Mutating a minibinder against an MBL fold metallo-hydrolase

The target is an MBL fold metallo-hydrolase from Micrococcaceae.

Target sequence: MLRKLPNPIYDIDSYSVEPALPTKLLQDGDILNTLQFPLEIMATPGHSPGSICLYDPTRKWLFTGDTVYEGALLDTIRGASRSDYRATMERLLQLEVETVFPGHGPEMSPDSLRSIAEQYLERT

Starting binder sequence: MPFREIIYSESAVSPDGNEQLTLIAERLDDGIEVVLLVIRRTPEDQAELLALMAERVPDRAAAEAVIERIKAEYADILAGDTYRQPLRN

Predicted starting complex, target first:
């Protein structure tokens, strides 16, 4: 279980090499296995080559970041790829999802996720 | 299947757009679970995990205390775009 400290510097008179918070870069296929929050990392390119989703198969929660949300998806900006986005949408349609937590806007139902993905595949 | 119901959710994107926070409370048969996920997008377009927490608490008052502490800790991220569903019954 990882937790960010609110104030990492507490005593300026005892300078030493200040420890950086551990960083963990997330890659496709990684599994974050906490006691109560298992997450599977999925590469979901389309918005950018490095886009990911995080999937909790126990709760069936999908954290989609910038990949899918209510509103216009950014698929024509620098680094975006519609062909990657189409493959991503096909992959997302195969998941059993109860709730979607996007990076932008309100949580979404699985019906909303399906509608967004299907409409994307139809128009592109 | 055990009873589970989301009774609180909050998401935020930091003012510079590079950090995303998701905070969820879920009622269970025997308590409430508070879940926190904080992700940063690096300049190299990689995702970096800043926080991952799941904490089981006995009741609503304890859940509110955990949520309050988290919101104080991540006030800088929460100063950005935030979407919140208030606590339910």
């Amino acid at each position: 279980m990882l937790r960010k400290l609110p104030n990492p510097i507490y005593d300026i008179d005892s300078y030493s090499v200040e420890p950086a918070l551990p960083t963990k870069l997330l890659q496709d296929g990684d599994i974050l296995n906490t006691l109560q929050f298992p997450l599977e990392i999925m590469a979901t390119p389309g918005h950018s080559p490095g886009s990911i989703c995080l999937y909790d198969p126990t709760r069936k929660w999908l954290f989609t970041g910038d990949t899918v949300y209510e509103g216009a998806l950014l698929d024509t900006i620098r680094g975006a790829s519609r062909s990657d986005y189409r493959a991503t949408m096909e992959r997302l349609l195969q998941l059993e999802v109860e709730t979607v937590f996007p990076g932008h806007g309100p949580e979404m139902s699985p019906d909303s996720l399906r509608s967004i993905a299907e409409q994307y595949l139809e128009r592109t | 299947m055990p009873f589970r119901e989301i009774i609180y959710s909050e998401s935020a994107v930091s003012p510079d757009g590079n950090e995303q926070l998701t905070l969820i409370a879920e009622r269970l048969d025997d308590g409430i679970e508070v879940v926190l996920l904080v992700i940063r997008r690096t300049p190299e377009d990689q995702a970096e995990l800043l926080a991952l927490m799941a904490e089981r608490v006995p009741d609503r008052a304890a859940a509110e205390a955990v949520i309050e502490r988290i919101k104080a800790e991540y006030a800088d991220i929460l100063a950005g775009d935030t979407y919140r569903q208030p606590l339910r019954n």

All structures and binding outcomes here are computed predictions, not experimental measurements.

The first design carries the binder mutations Arg41→Lys and Ala51→Pro, which together are predicted to destabilize the complex. Arg41, on the binder's third strand, hydrogen-bonds to the backbone of target Gly50, whereas the shorter lysine only grazes target Ser48. Pro51, on the fourth strand, finds target Leu21, but the binder shifts and its Gln20 loses a hydrogen bond to target Asp66. Either mutation could be responsible, and the starting design remains the running best.

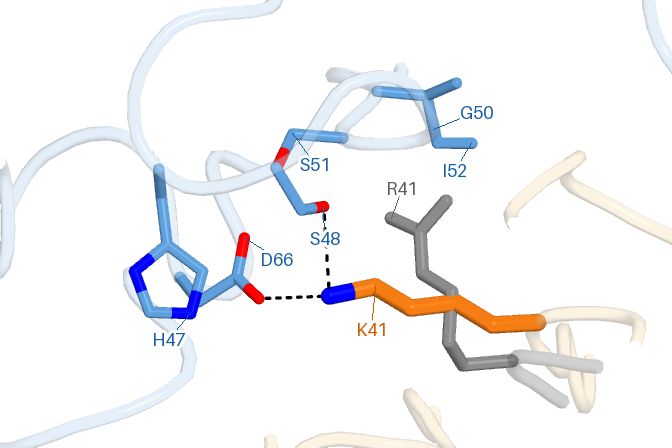
Arg41→Lys near target Ser48, Gly50 and Asp66, with the old side chain gray, the new one orange and target residues blue. Dashes in these pictures mark polar contacts in a single prediction; only those that persist from model to model count as bonds in the text.

With Ile24→Val and Ala54→Gly, predicted affinity increases. On the second strand, the smaller valine still rests against target Trp61 and Phe101 but no longer reaches Phe63. On the fourth, glycine gives up alanine's faint contact with target Gln36 and Phe37. These small losses do not explain the gain. Both mutations enter the running best.

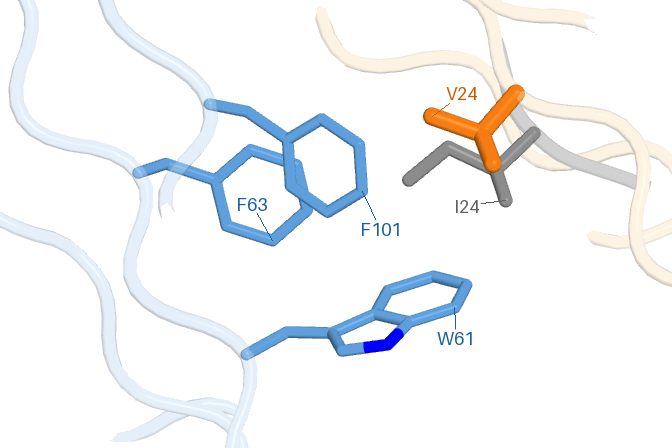
Ile24→Val beside target Trp61, Phe63 and Phe101.

The variant with Glu33→Met and Glu48→Arg is expected to lose affinity. Methionine, on the third strand, trades a salt bridge with target Arg59 for contact with target Gln36. Arginine, on the fourth, stays against target Leu25 and hydrogen-bonds to the backbone of Thr23, a target residue that glutamate also bonded. The lost charge pair is a plausible cause, though the mutations are not separated. Neither is kept.

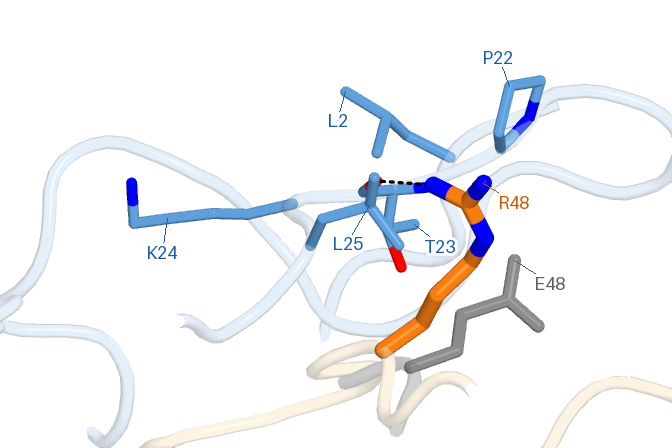
Glu48→Arg beside target Thr23, Lys24 and Leu25.

Asp45→Gly, made alone, greatly destabilizes the modelled complex and is discarded. Asp45, on the binder's fourth strand, hydrogen-bonds to target Ser48 and the backbone of target Gly50. Glycine merely brushes Gly50, and the binder shifts. A new salt bridge from binder Arg41 to target Asp66 does not compensate, which suggests that the aspartate anchors the strand to this target loop.

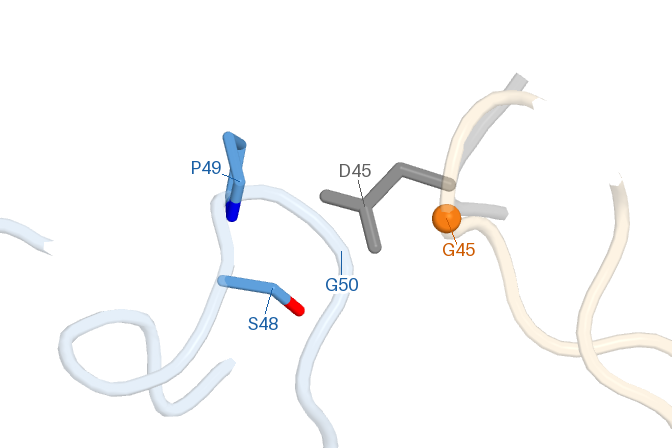
Asp45→Gly beside target Ser48, Pro49 and Gly50.

When Glu26→Leu is combined with Ala75→Trp, computed affinity falls sharply. Leucine, on the second strand, keeps glutamate's contact with target Trp61 and adds target Phe37, but it cannot form the salt bridge to target Arg59, and the binder moves. Position 75, in the binder's helix, has no lasting contact before or after. The lost salt bridge is thus the more visible explanation, although tryptophan could act indirectly. The running best stands.

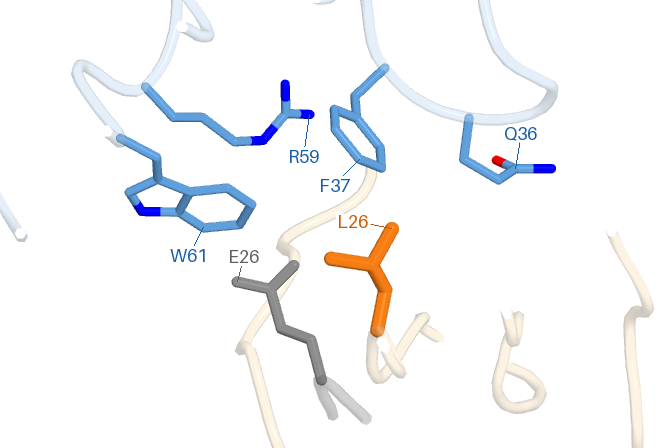
Glu26→Leu among target Phe37, Arg59 and Trp61.

The Tyr83→His variant is predicted to keep roughly the affinity of the running best. On the fifth strand, either ring lies against target Gly105 and Pro106, so the smaller one appears sufficient for this stretch of loop. The mutation is not adopted here.

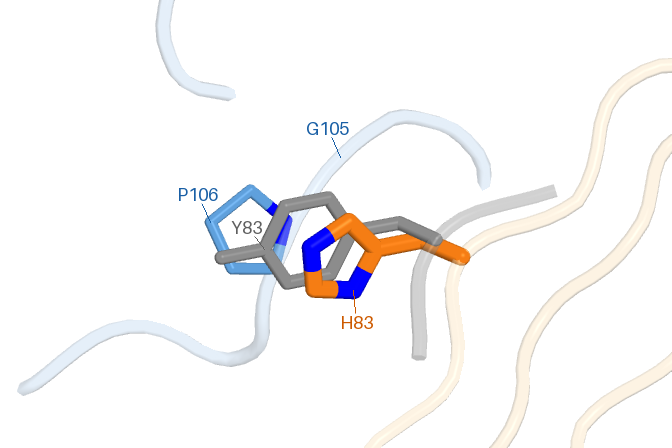
Tyr83→His against target Gly105 and Pro106.

Together, Leu37→Val and Arg56→Gln strongly destabilize the predicted complex. Binder Leu37, on the third strand, touches target Leu54 and Phe63, while the shorter valine reaches only Leu54. Glutamine, on the fourth strand, replaces a glancing contact with target Gln36 by packing against target Leu35. The binder shifts, and its Val24 leaves target Trp61 and Phe101 for Phe63. Poorer filling of this hydrophobic patch may be the cause, and both mutations are dropped.

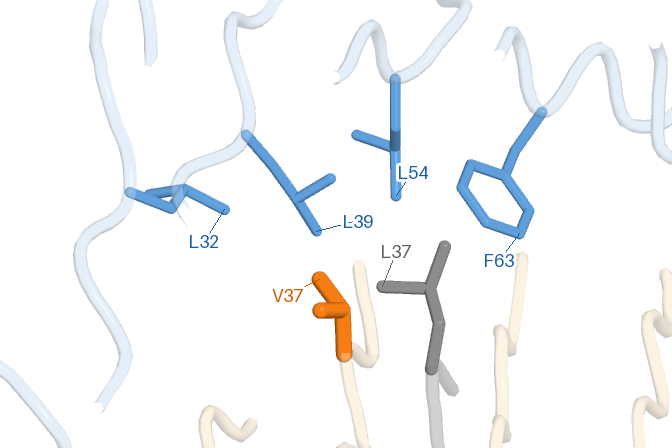
Leu37→Val among target Leu32, Leu39, Leu54 and Phe63.

With Thr22→Asn, affinity is expected to increase. This second-strand position keeps its contact with target Phe63, gives up target Phe101 and gains a hydrogen bond to the backbone of target Pro102. Asparagine's amide reaches farther than threonine's hydroxyl, which probably lets it satisfy a carbonyl at the edge of the aromatic patch. This design becomes the running best.

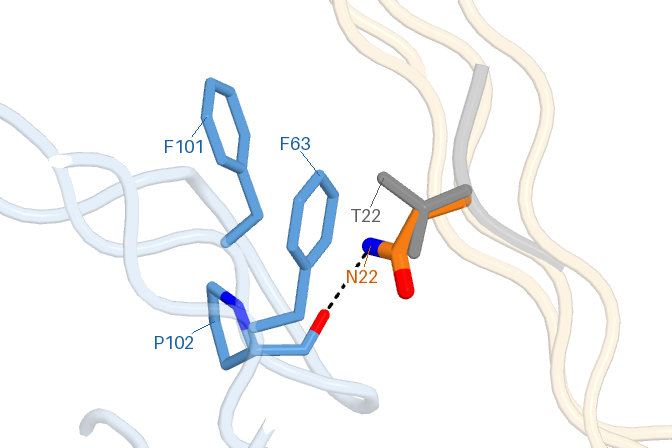
Thr22→Asn beside target Phe63, Phe101 and Pro102.

The Tyr83→His variant, now made with Asn22 in the binder, again has about the same predicted affinity as the running best. Histidine covers target Gly105 and Pro106 as tyrosine does, with no new interaction to set it apart. Tyrosine stays.

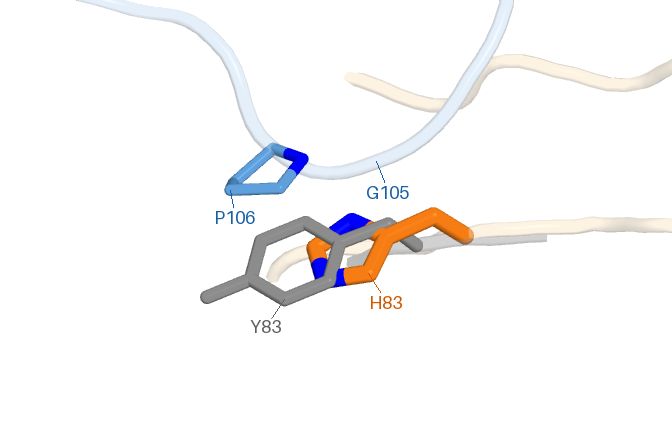
Tyr83→His next to target Gly105 and Pro106.

Glu33→Asp leaves the stability of the modelled complex essentially unchanged and is not carried forward. Aspartate is shorter by a methylene group but still forms the salt bridge with target Arg59. Read alongside the methionine design, this suggests that charge matters more than length here.

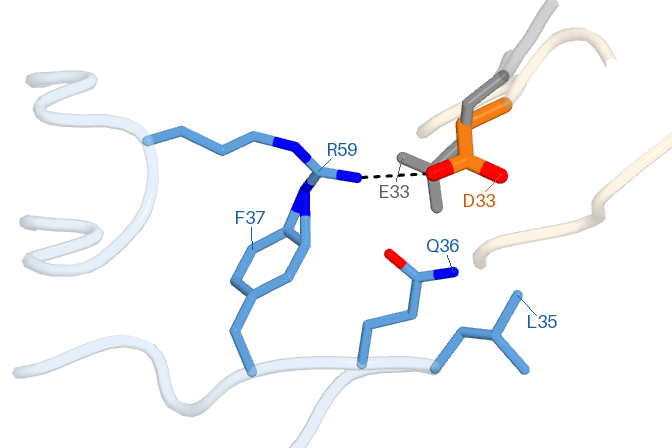
Glu33→Asp near target Gln36, Phe37 and Arg59.

When Val13→Thr accompanies Tyr83→His, predicted affinity rises. Threonine has nearly the shape of valine and preserves the first strand's contact with target His104, while its hydroxyl adds a hydrogen bond to the backbone of target Gly103. Histidine again lies on target Gly105 and Pro106. Because histidine alone made little difference in the same background, threonine probably supplies the gain. Both mutations join the running best.

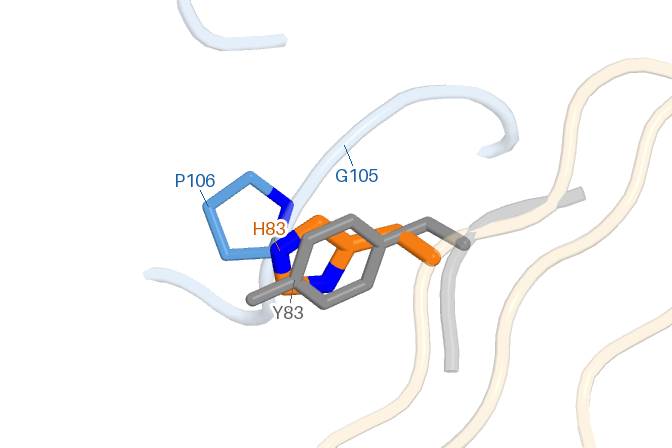
Tyr83→His with target Gly105 and Pro106.

The variant with Glu48→Pro and Asp81→Leu is predicted to lose a great deal of affinity. Proline gives up glutamate's packing against target Lys24 and Leu25, and leucine, on the fifth strand, cannot keep aspartate's hydrogen bond to target His104. The binder shifts, and the backbone hydrogen bond between its Ala47 and target Leu26 disappears. Proline may distort the fourth strand, but the lost polar contact could matter too. Neither mutation is retained.

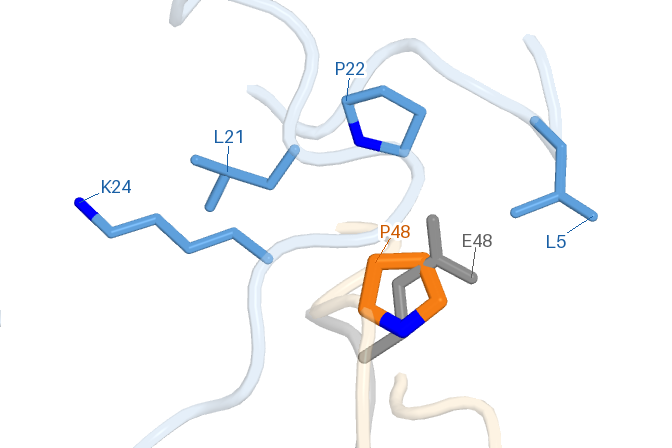
Glu48→Pro near target Leu21, Pro22 and Lys24, with the old binder superimposed on the new pose.

Leu49→Lys destabilizes the computed complex and is set aside. Binder Leu49 has two roles on the fourth strand: its backbone pairs with that of target Lys24, and its side chain nestles against target Leu26 and Leu32. Lysine instead forms a salt bridge with target Glu18, in a shifted arrangement that also unpairs binder Ala47 from target Leu26. A charged group is probably unwelcome among these leucines.

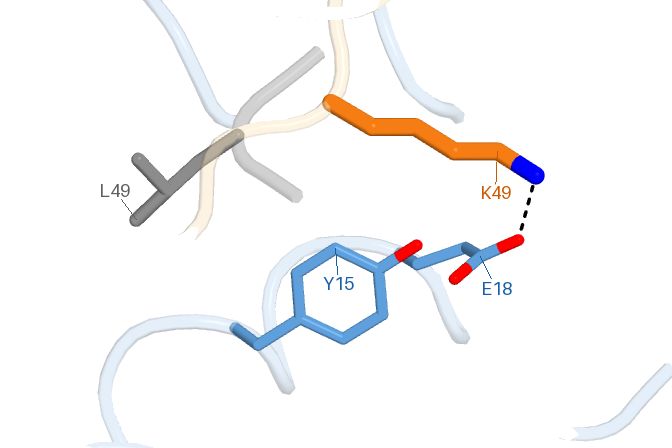
Leu49→Lys with target Tyr15 and Glu18, the old binder overlaid on the new pose.

With Arg4→Asn and Leu49→Ile, affinity is expected to decrease. Asparagine removes a positive charge in a binder loop from the vicinity of target Arg59, but also loses the packing there. Isoleucine still touches target Leu26 and Leu32, yet the binder moves and its backbone bonds to target Lys24 and Leu26 are lost. Position 49 may therefore need leucine's shape as well as its hydrophobicity, although the loop mutation could contribute. The running best is unchanged.

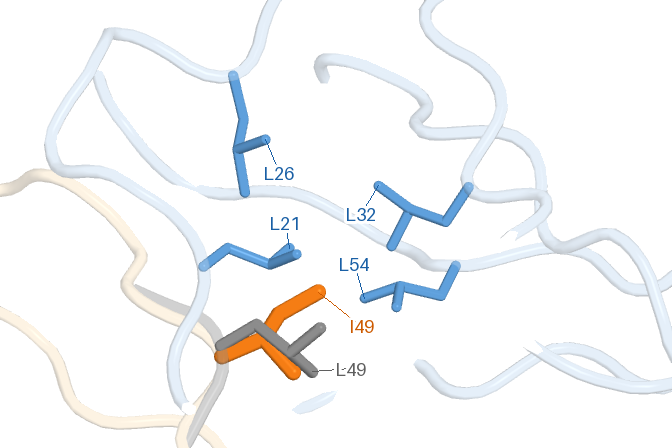
Leu49→Ile near target Leu26 and Leu32, with the old binder superimposed on the new pose.

The variant with Ser9→Asp and Ser11→Phe suffers a large loss of predicted affinity and is discarded. On the binder's first strand, Ser9 touches target Phe101 and hydrogen-bonds to target Glu107, whereas aspartate brings a like charge close to that glutamate. Phenylalanine lies against target His104 and Gly105 but forfeits serine's hydrogen bond to the Gly105 backbone. The binder shifts, and its Thr13 and Asp81 lose contacts with target His104. Repulsion and added bulk may both play a part.

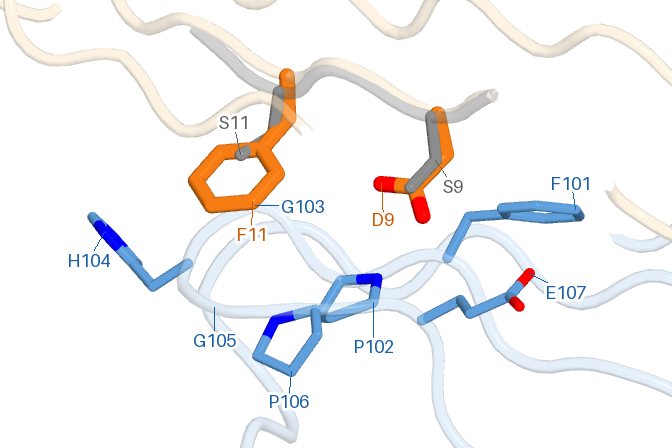
Ser9→Asp and Ser11→Phe along target Phe101 to Glu107, with the old binder overlaid on the new pose.

Leu52→Phe with His83→Asp is predicted to destabilize the complex. On the fourth strand, phenylalanine keeps target Leu39 but exchanges target Leu32 and Leu35 for Thr34 and Phe37. Aspartate still touches target Gly105 and Pro106, though nearby binder Asp81 loses its hydrogen bond to target His104. Either the altered hydrophobic fit or the added charge could account for the result, and neither mutation is kept.

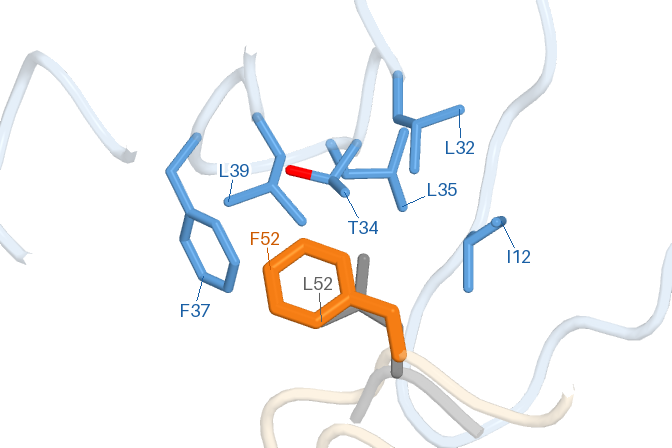
Leu52→Phe among target Leu32, Thr34, Leu35, Phe37 and Leu39.

With Leu37→Asp, computed affinity drops steeply, and the running best stands. Aspartate touches target Leu54 but, like valine earlier, misses target Phe63, and it probably pays a penalty for placing a charge on a hydrophobic surface. As the binder shifts, its Ser11, Gln20 and Asn22 lose their hydrogen bonds to target Gly105, Asp66 and Pro102, respectively.

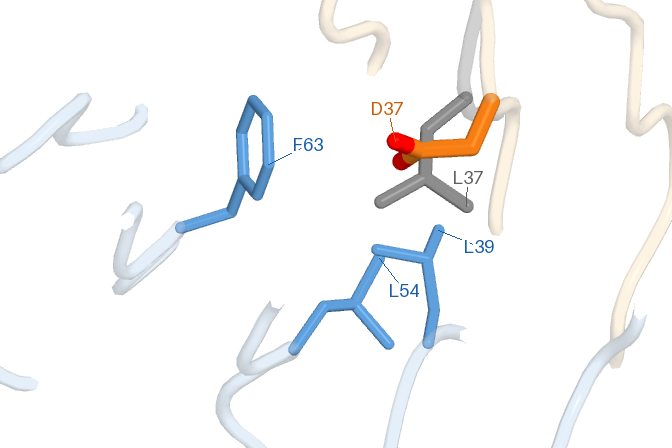
Leu37→Asp near target Leu39, Leu54 and Phe63, with the old binder superimposed on the new pose.

The best design overall carries Val13→Thr, Thr22→Asn, Ile24→Val, Ala54→Gly and Tyr83→His. It is predicted to bind far better than the starting design, and its interface is modelled with confidence.

Final binder sequence: MPFREIIYSESATSPDGNEQLNLVAERLDDGIEVVLLVIRRTPEDQAELLALMGERVPDRAAAEAVIERIKAEYADILAGDTHRQPLRN

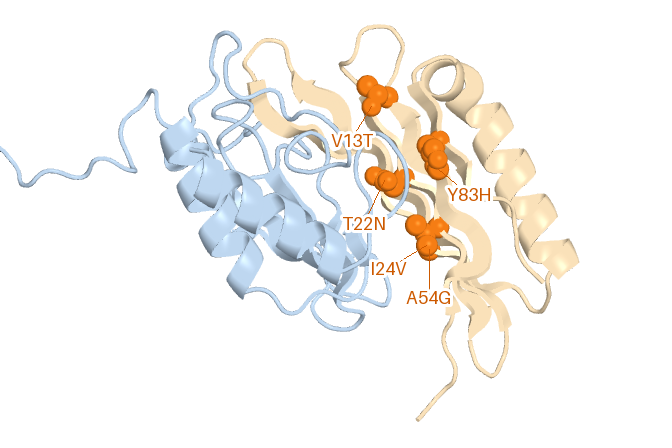
The whole final complex, with the target pale blue, the binder pale orange and side chains that differ from the start as orange spheres.

For this target, the predictions favor hydrophobic packing bordered by well-placed polar groups. Binder Ile6, Val24, Val35 and Leu37 cover the target surface around Leu54, Trp61, Phe63 and Phe101, and position 37 appears to need a nonpolar side chain with leucine's reach. Binder Ala47 and Leu49 pair with the target backbone at Leu26 and Lys24, while leucines at binder positions 49 and 52 meet a cluster of target leucines.

Along the target loop from Pro102 to Glu107, the predictions favor compact hydrogen-bonding side chains, most clearly binder Asn22 and Thr13, and probably Ser9, Ser11 and Asp81. Binder Asp45 is worth keeping beside target Ser48 and Gly50, and acids at binder positions 26 and 33 appear to suit target Arg59. Binder position 33 accepts either acid, and position 83 either tyrosine or histidine. The clearest things to avoid in the binder are aspartate at 37, lysine at 49 and glycine at 45. Paired mutations also argue, less directly, against proline in the fourth strand, an acid beside target Glu107, and trading hydrogen bonds or salt bridges for hydrophobic bulk.